How does a small helical protein grip a surface where oily side chains lie right beside charged ones? That is the problem posed by this site on the HPt domain-containing protein from Hydrogenimonas. Leucines, an isoleucine and a valine offer surface to bury, while neighboring aspartates, an arginine and exposed backbone groups need partners if they are to give up their water.

The target sequence is: MGIRNRLERQFDYDIVDEFLDHFDVMTEVMEPTIISLEKEDVREEKINELFRIFHNIKSASSFLKLDRLHLLSELAEETMERLRENPDAVSEELIDWLLLVSDQFRSWYAEISGDGELEDINPKILLVPQIG

The starting design, a minibinder of 74 residues, is: MDLDEAVDILFQQFKDRFRRAKAEGGRAGSEELLHIRDDVKAAAKRLLASHGVTDPHEIARLHRAAMKRLVDEA

Structure prediction before any mutation:
Amino acid sequence: MGIRNRLERQFDYDIVDEFLDHFDVMTEVMEPTIISLEKEDVREEKINELFRIFHNIKSASSFLKLDRLHLLSELAEETMERLRENPDAVSEELIDWLLLVSDQFRSWYAEISGDGELEDINPKILLVPQIG
Amino acid sequence: MDLDEAVDILFQQFKDRFRRAKAEGGRAGSEELLHIRDDVKAAAKRLLASHGVTDPHEIARLHRAAMKRLVDEA
């Protein structure tokens, strides 16, 4: 009995399905949005998009009591807020870190969708690049 | 106090907790690793303040260096 089944015992099936549909879309658009940060002319727009994506994951995961997703999304959202205040701080290191975060969320989506168990957080995610 | 000394103090303070969180894994372990990150930042701030340093850039530098040692060596 995996994590999807446990969610469906606590919440309506429709709520869990809607979350997974939305989480699927958010994790799919995350990587190309992160890569677009390299382009100065769209950088601020893409920072705002990533902020909204992480904020939406934070809110949904908080409601469903998925604390691991909530904590990582909170870290990522906070990082985007600092980057919003200093967009020129975008670096190869920051993009690489965001891609690690994206990979982690995509893996967690697959595990929830397939009624598995969430893999452990990649410890390298704890090394947030310096901004500013 | 130099950076290496401060990093060693924080590493010694958190290494066993960090190792246990990694060994436990799963939901509780991953959540604890994220909490440790926050606690290391708070400890870095307190350590520097006790030596008269309140500069946010110095706190961030120490925080990242301590986390790097924990990730690499614990």

Every structure and outcome here comes from a structural model, so each is a plausible prediction that no experiment has checked.

The binder's second helix lies across target residues D67, R68, L71, I121 and L126. Its third helix meets the target's stretch from P123 to V128, and its first helix places F18 against target L126. Each round makes one mutation in the parent sequence, meaning the best design so far.

## Round 1: R37Y

Binder R37, on the second helix, rests against target L126 and V128 and hydrogen bonds to the L126 backbone. What happens when tyrosine takes its place?

Computed binding stays about level, and the parent sequence keeps arginine. The tyrosine touches target L75, L126 and V128 without the hydrogen bond, and binder G26 loses its bond to target R68. Extra nonpolar contact may offset those losses.

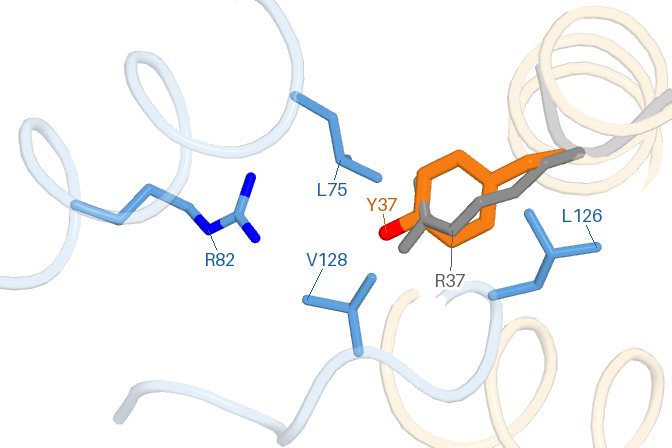
R37Y near target L75, R82, L126 and V128, with the old side chain gray, the new one orange and target residues blue. These views use one predicted model apiece and draw its polar contacts as dashes; some don't hold up in repeat predictions, and the text doesn't count them.

## Round 2: R37A

Alanine cuts the same arginine back to a methyl group. Can that stand in for a side chain reaching target L126 and V128?

The predicted effect is negative, and the model no longer places the binder with confidence. Since tyrosine is tolerated, this position probably needs enough bulk to cover the nonpolar patch.

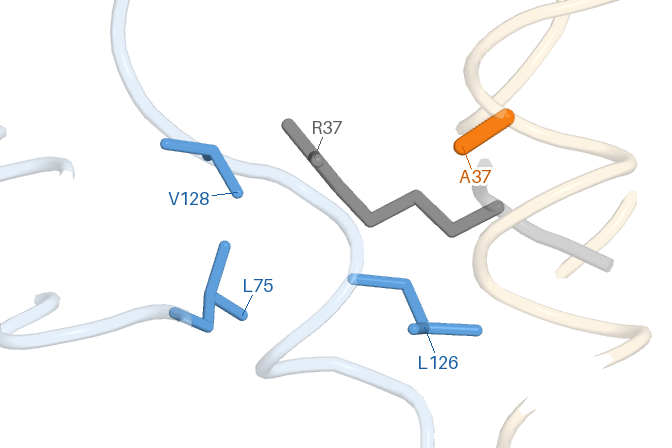
R37A beside target L75, L126 and V128.

## Round 3: S30A

Binder S30, on the second helix, sits against target R68 and I121 and hydrogen bonds to the I121 backbone. What does trading it for alanine do?

Computed binding goes down, with no dependable arrangement of the two proteins. Alanine differs only in lacking the hydroxyl, so the missing hydrogen bond is the likely cause.

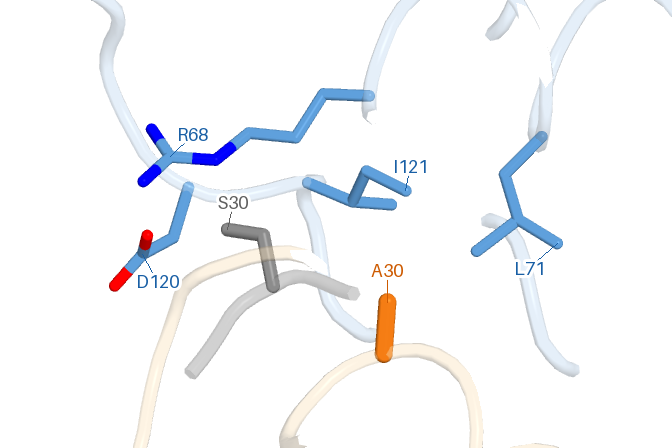
S30A among target R68, L71, D120 and I121.

## Round 4: E31Q

Next along the helix, binder E31 touches target L71 and D67, bringing two negative charges close together. How does glutamine, similar in shape but neutral, fare?

The mutation is computed to be unfavorable, and the binder's placement becomes uncertain. Removing a repulsion might be expected to help, and the contacts do not explain why it fails to.

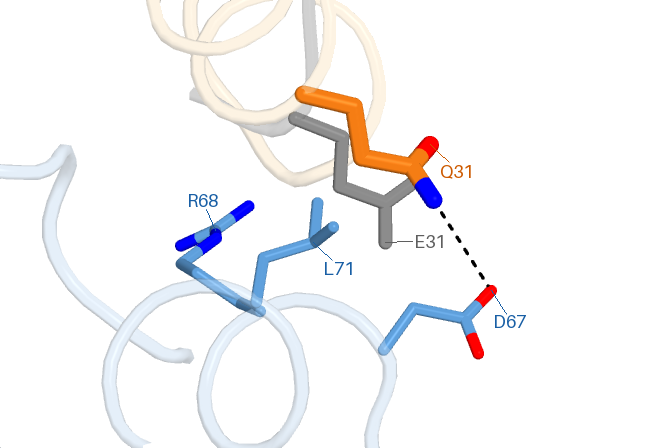
E31Q next to target D67, R68 and L71.

## Round 5: S30Y

Tyrosine carries a hydroxyl too, at the end of a large ring. Can it replace binder S30 against target R68 and I121?

Here the predicted effect is negative, and no convincing complex emerges. The ring probably crowds a space that fits serine and holds its hydroxyl too far out for the backbone bond.

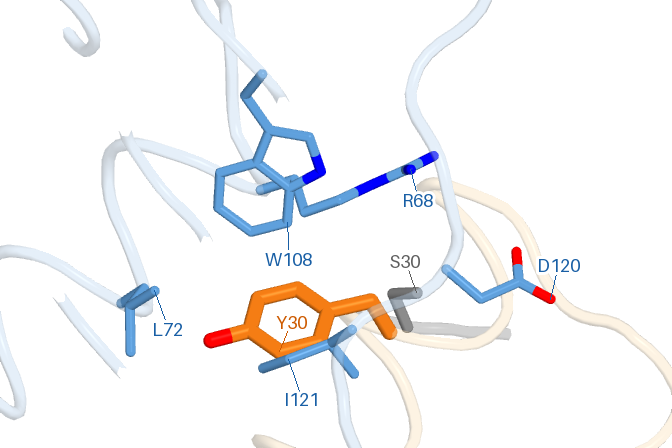
S30Y laid onto the parent's pose, with target R68, L72, W108, D120 and I121.

## Round 6: E31K

Return to binder E31, beside target D67 and L71. What if lysine reverses its charge?

Computed binding goes down, and the model cannot settle on a binding position. Neither neutralizing nor reversing the charge has helped, which suggests that charge alone does not govern this position.

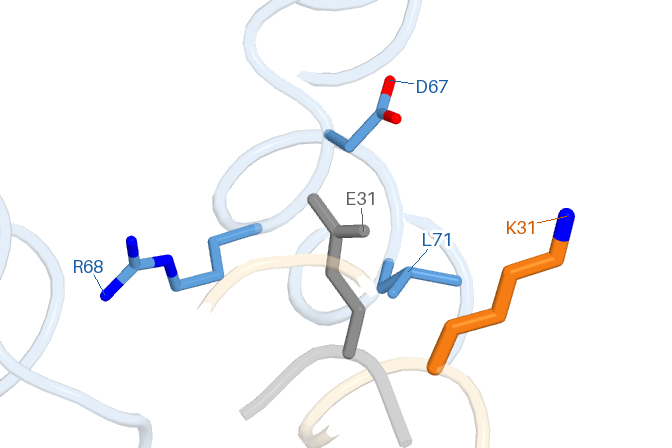
E31K with target D67, R68 and L71.

## Round 7: S30E

Binder S30 lies against the positive target R68 while bonding to the target's I121 backbone. Would a negative glutamate suit that spot?

It is computed to be unfavorable, leaving no reliable structure to inspect. A charged glutamate cannot donate a hydrogen bond as serine can, and target D120 is nearby. Together, the three replacements point to a need for both small size and a hydroxyl.

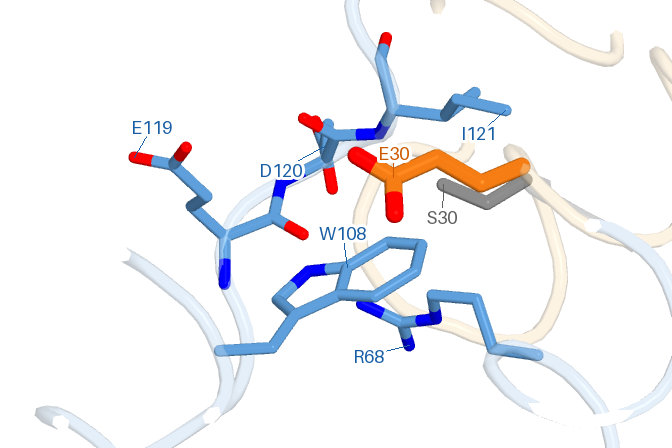
S30E overlaid on the parent's pose, with target R68, W108, E119, D120 and I121.

## Round 8: H35M

Binder H35, on the second helix, leans on target L71. How does a flexible, nonpolar methionine do next to that leucine?

The predicted effect is negative, so the starting design remains the parent sequence. The variant's docking is uncertain, and histidine's contact with the leucine offers no clear explanation.

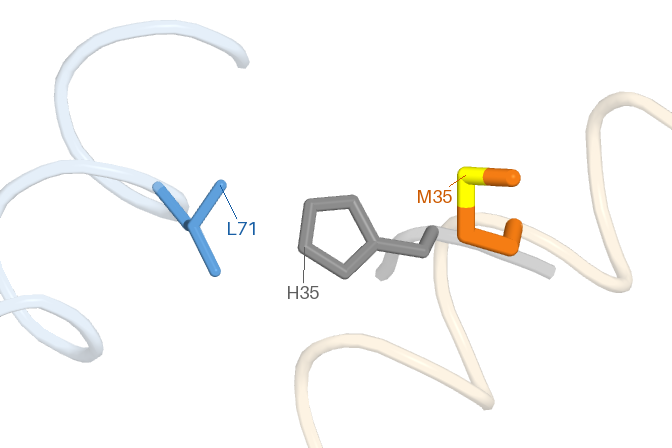
H35M beside target L71.

## Round 9: R27E

Near the start of the second helix, binder R27 forms a salt bridge with target D67. What follows if it becomes glutamate?

Computed binding goes up, and R27E enters the parent sequence. The glutamate lies against target R68, forms a salt bridge with it, and hydrogen bonds to the backbone of target D67 and R68. A carboxylate can accept bonds from backbone NH groups, which arginine's side chain cannot, and these gains apparently outweigh the nearby negative charge of D67.

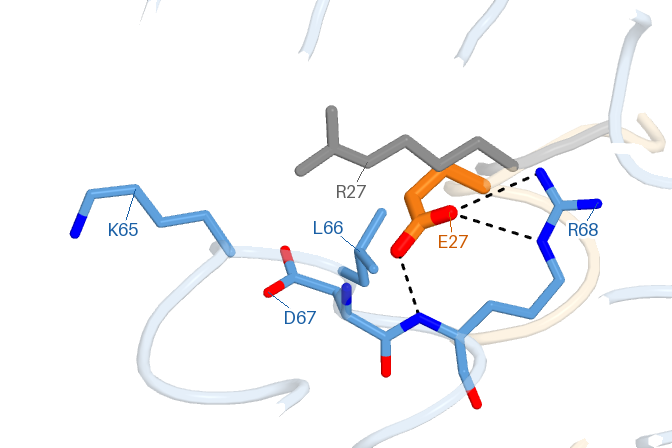
R27E near target K65, L66, D67 and R68.

## Round 10: E27K

Binder E27 now engages target R68 and the adjoining backbone, yet still sits near the like charge of target D67. Which way does lysine move things?

This mutation is computed to be unfavorable. Lysine touches target D67 and makes a salt bridge there, but gives up the backbone bonds and the pairing with R68. As with arginine, a bridge to D67 seems worth less than glutamate's network.

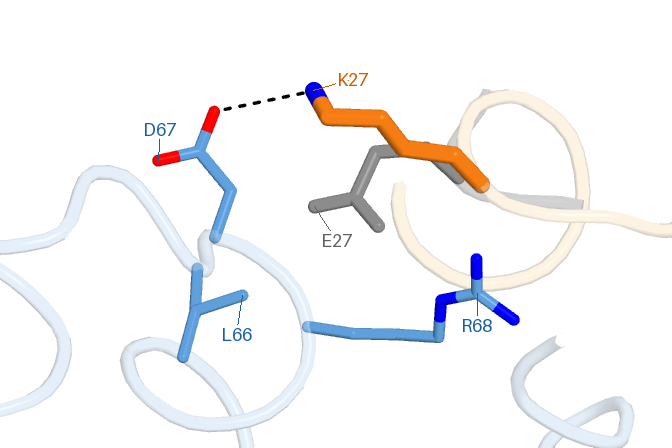
E27K alongside target L66, D67 and R68.

## Round 11: V71A

On the third helix, binder V71 nestles against target P123 and L127. How much changes when it shrinks to alanine?

Computed binding goes down sharply, and the binder has no well-defined position. Valine's branched side chain likely fills a hydrophobic space that helps hold this helix to the target.

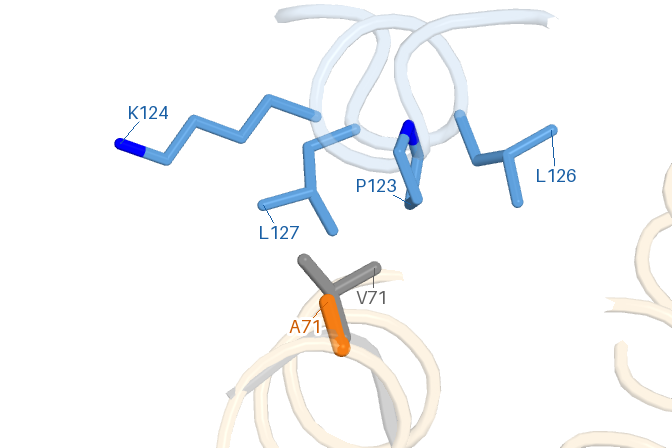
V71A superimposed on the parent's pose, with target P123, K124, L126 and L127.

## Round 12: G26D

Binder G26, in the loop before the second helix, hydrogen bonds through its backbone to target D120. What does an aspartate bring here?

The predicted effect is negative. The backbone bond shifts to target R68, while binder E27 loses its salt bridge and backbone bond to R68 and pairs with target R6. Binder L33 and V71 gain nonpolar contacts, but binder R64 loses a bond to the target's L127 backbone. The added side chain may disturb the loop that positions E27.

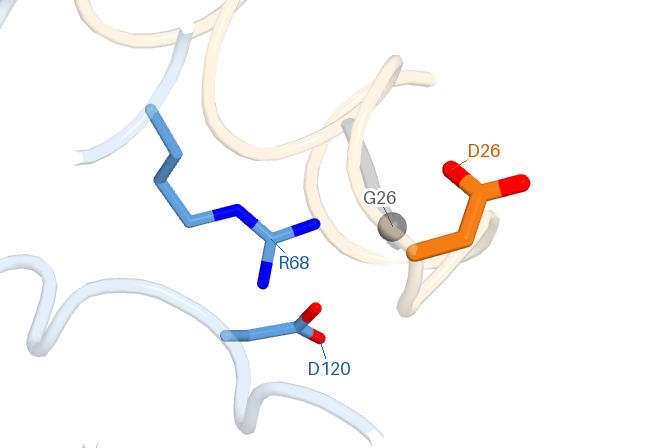
G26D with target R68 and D120.

## Round 13: E31V

In the present parent sequence, binder E31 contacts target L71 and remains close to target D67. What about valine, which is short, branched and nonpolar?

Computed binding goes up by a wide margin, and E31V joins R27E in the parent sequence. Valine fits against target D67 and L71, and binder R37 now reaches target L75, although binder R64 loses its bond to the target's L127 backbone.

Glutamine and lysine also remove the negative charge, so compact hydrophobic packing is the likelier explanation. Those two were tested with R27 still in the binder, however, which makes the comparison imperfect.

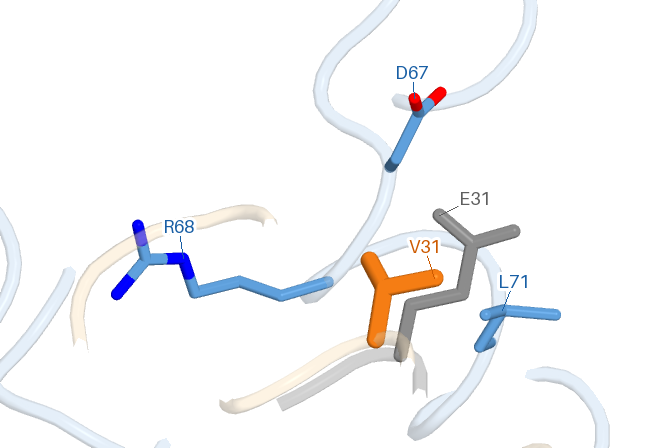
E31V beside target D67, R68 and L71.

## Round 14: M67W

Binder M67, on the third helix, presses on target L126. What happens with the much broader tryptophan?

It is computed to be strongly unfavorable. Tryptophan touches target L126 and L127 and bonds to the P123 backbone, and binder R64 gains contact with L127. But binder F18 moves from target L126 to P123, and binder E27 loses its salt bridge and backbone bond to target R68. The large ring seems to buy local contacts by shifting the wider interface.

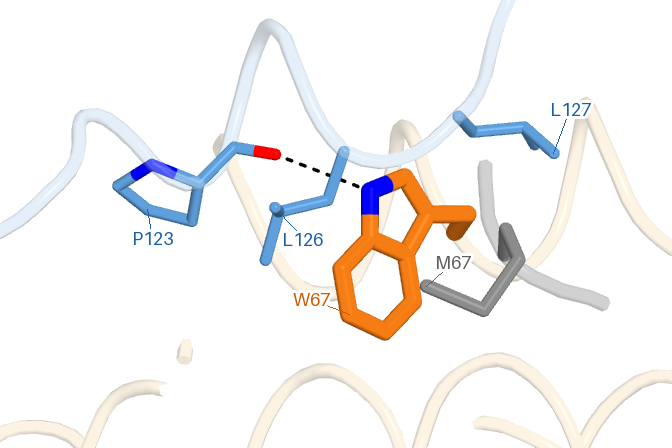
M67W among target P123, L126 and L127.

## Round 15: E27L

Binder E27 rests on target D67 and R68, bonds to their backbone and pairs with the charge of R68. Can leucine, of similar size but nonpolar, serve here?

The predicted effect is strongly negative, with no trustworthy model of the complex. Leucine's side chain can form neither hydrogen bonds nor a salt bridge, supporting the inference that glutamate's value lies in its carboxylate.

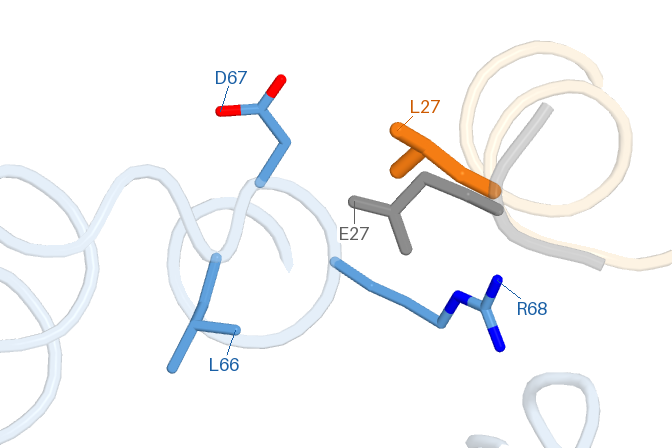
E27L near target L66, D67 and R68.

## Round 16: R64Y

Binder R64, on the third helix, pairs with target E93 in the starting design, but in the current parent sequence it only lies against target P129. How does tyrosine compare?

The mutation is computed to be favorable, and R64Y is carried forward. The ring settles on target L127 and V128, and binder K68 also comes into contact with L127. An aromatic face probably covers this nonpolar loop better than an arginine with no charged partner.

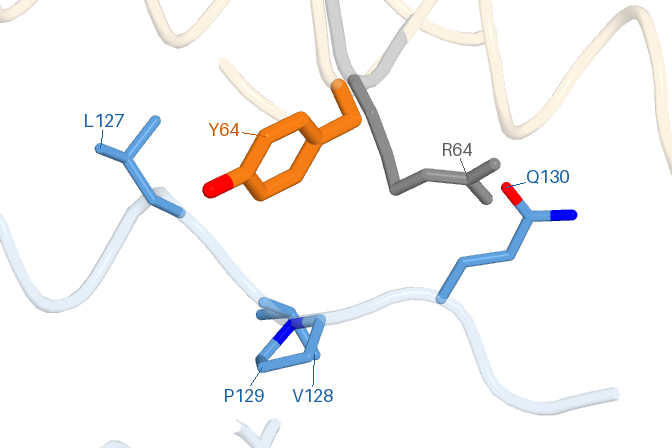
R64Y along target L127, V128, P129 and Q130.

## Round 17: H57T

Earlier in the third helix, binder H57 only grazes target Q130 and G132. Does threonine make a difference?

The predicted effect is roughly neutral, so histidine stays. Threonine makes no lasting contact with the target, consistent with a peripheral position that contributes little.

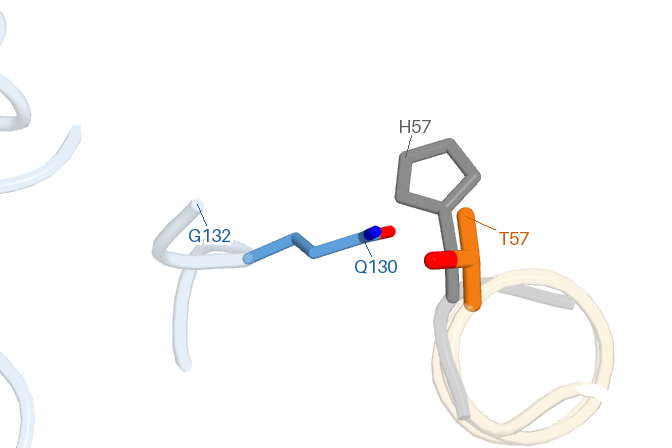
H57T near target Q130 and G132.

## The resulting design

The best design overall carries R27E, E31V and R64Y. Its computed binding is far above that of the start, and its interface is modelled with confidence.

Its sequence is: MDLDEAVDILFQQFKDRFRRAKAEGGEAGSVELLHIRDDVKAAAKRLLASHGVTDPHEIARLHYAAMKRLVDEA

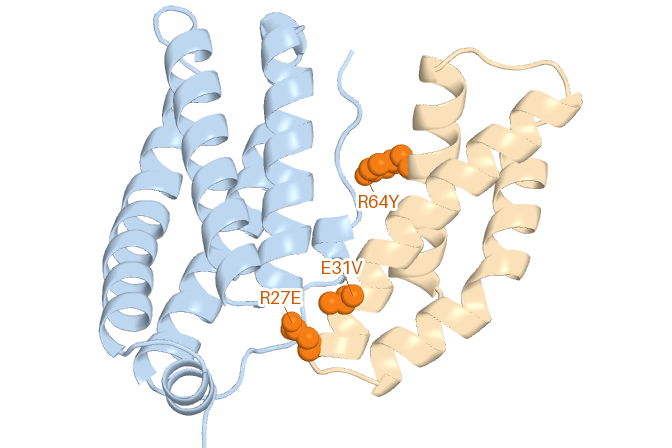
The whole final complex, with the target pale blue, the binder pale orange and the side chains that differ from the start as orange spheres.

So what does this target want from a binder? At the polar end of the site, the predictions favor precise hydrogen bonding. That means glutamate at binder position 27 for target R68 and the adjoining backbone, serine at 30 for the target's I121 backbone, and glycine retained at 26.

Across the nonpolar surface, they favor side chains sized to their places: a compact valine at binder position 31 against target L71, valine at 71 against target P123 and L127, and tyrosine at 64 over target L127 and V128. Binder position 37 appears to need bulk, from either arginine or tyrosine. Binder F18, L33, L34 and M67 surround target L126, though only M67 among them is tested.

The predictions argue against a positive residue or leucine at binder position 27, losing the hydroxyl or adding bulk at 30, long polar side chains at 31, and alanine at 37 or 71. They also disfavor aspartate at 26, methionine at 35 and tryptophan at 67. In these models, added contact tends to pay when it leaves the binder's network around target R68 intact.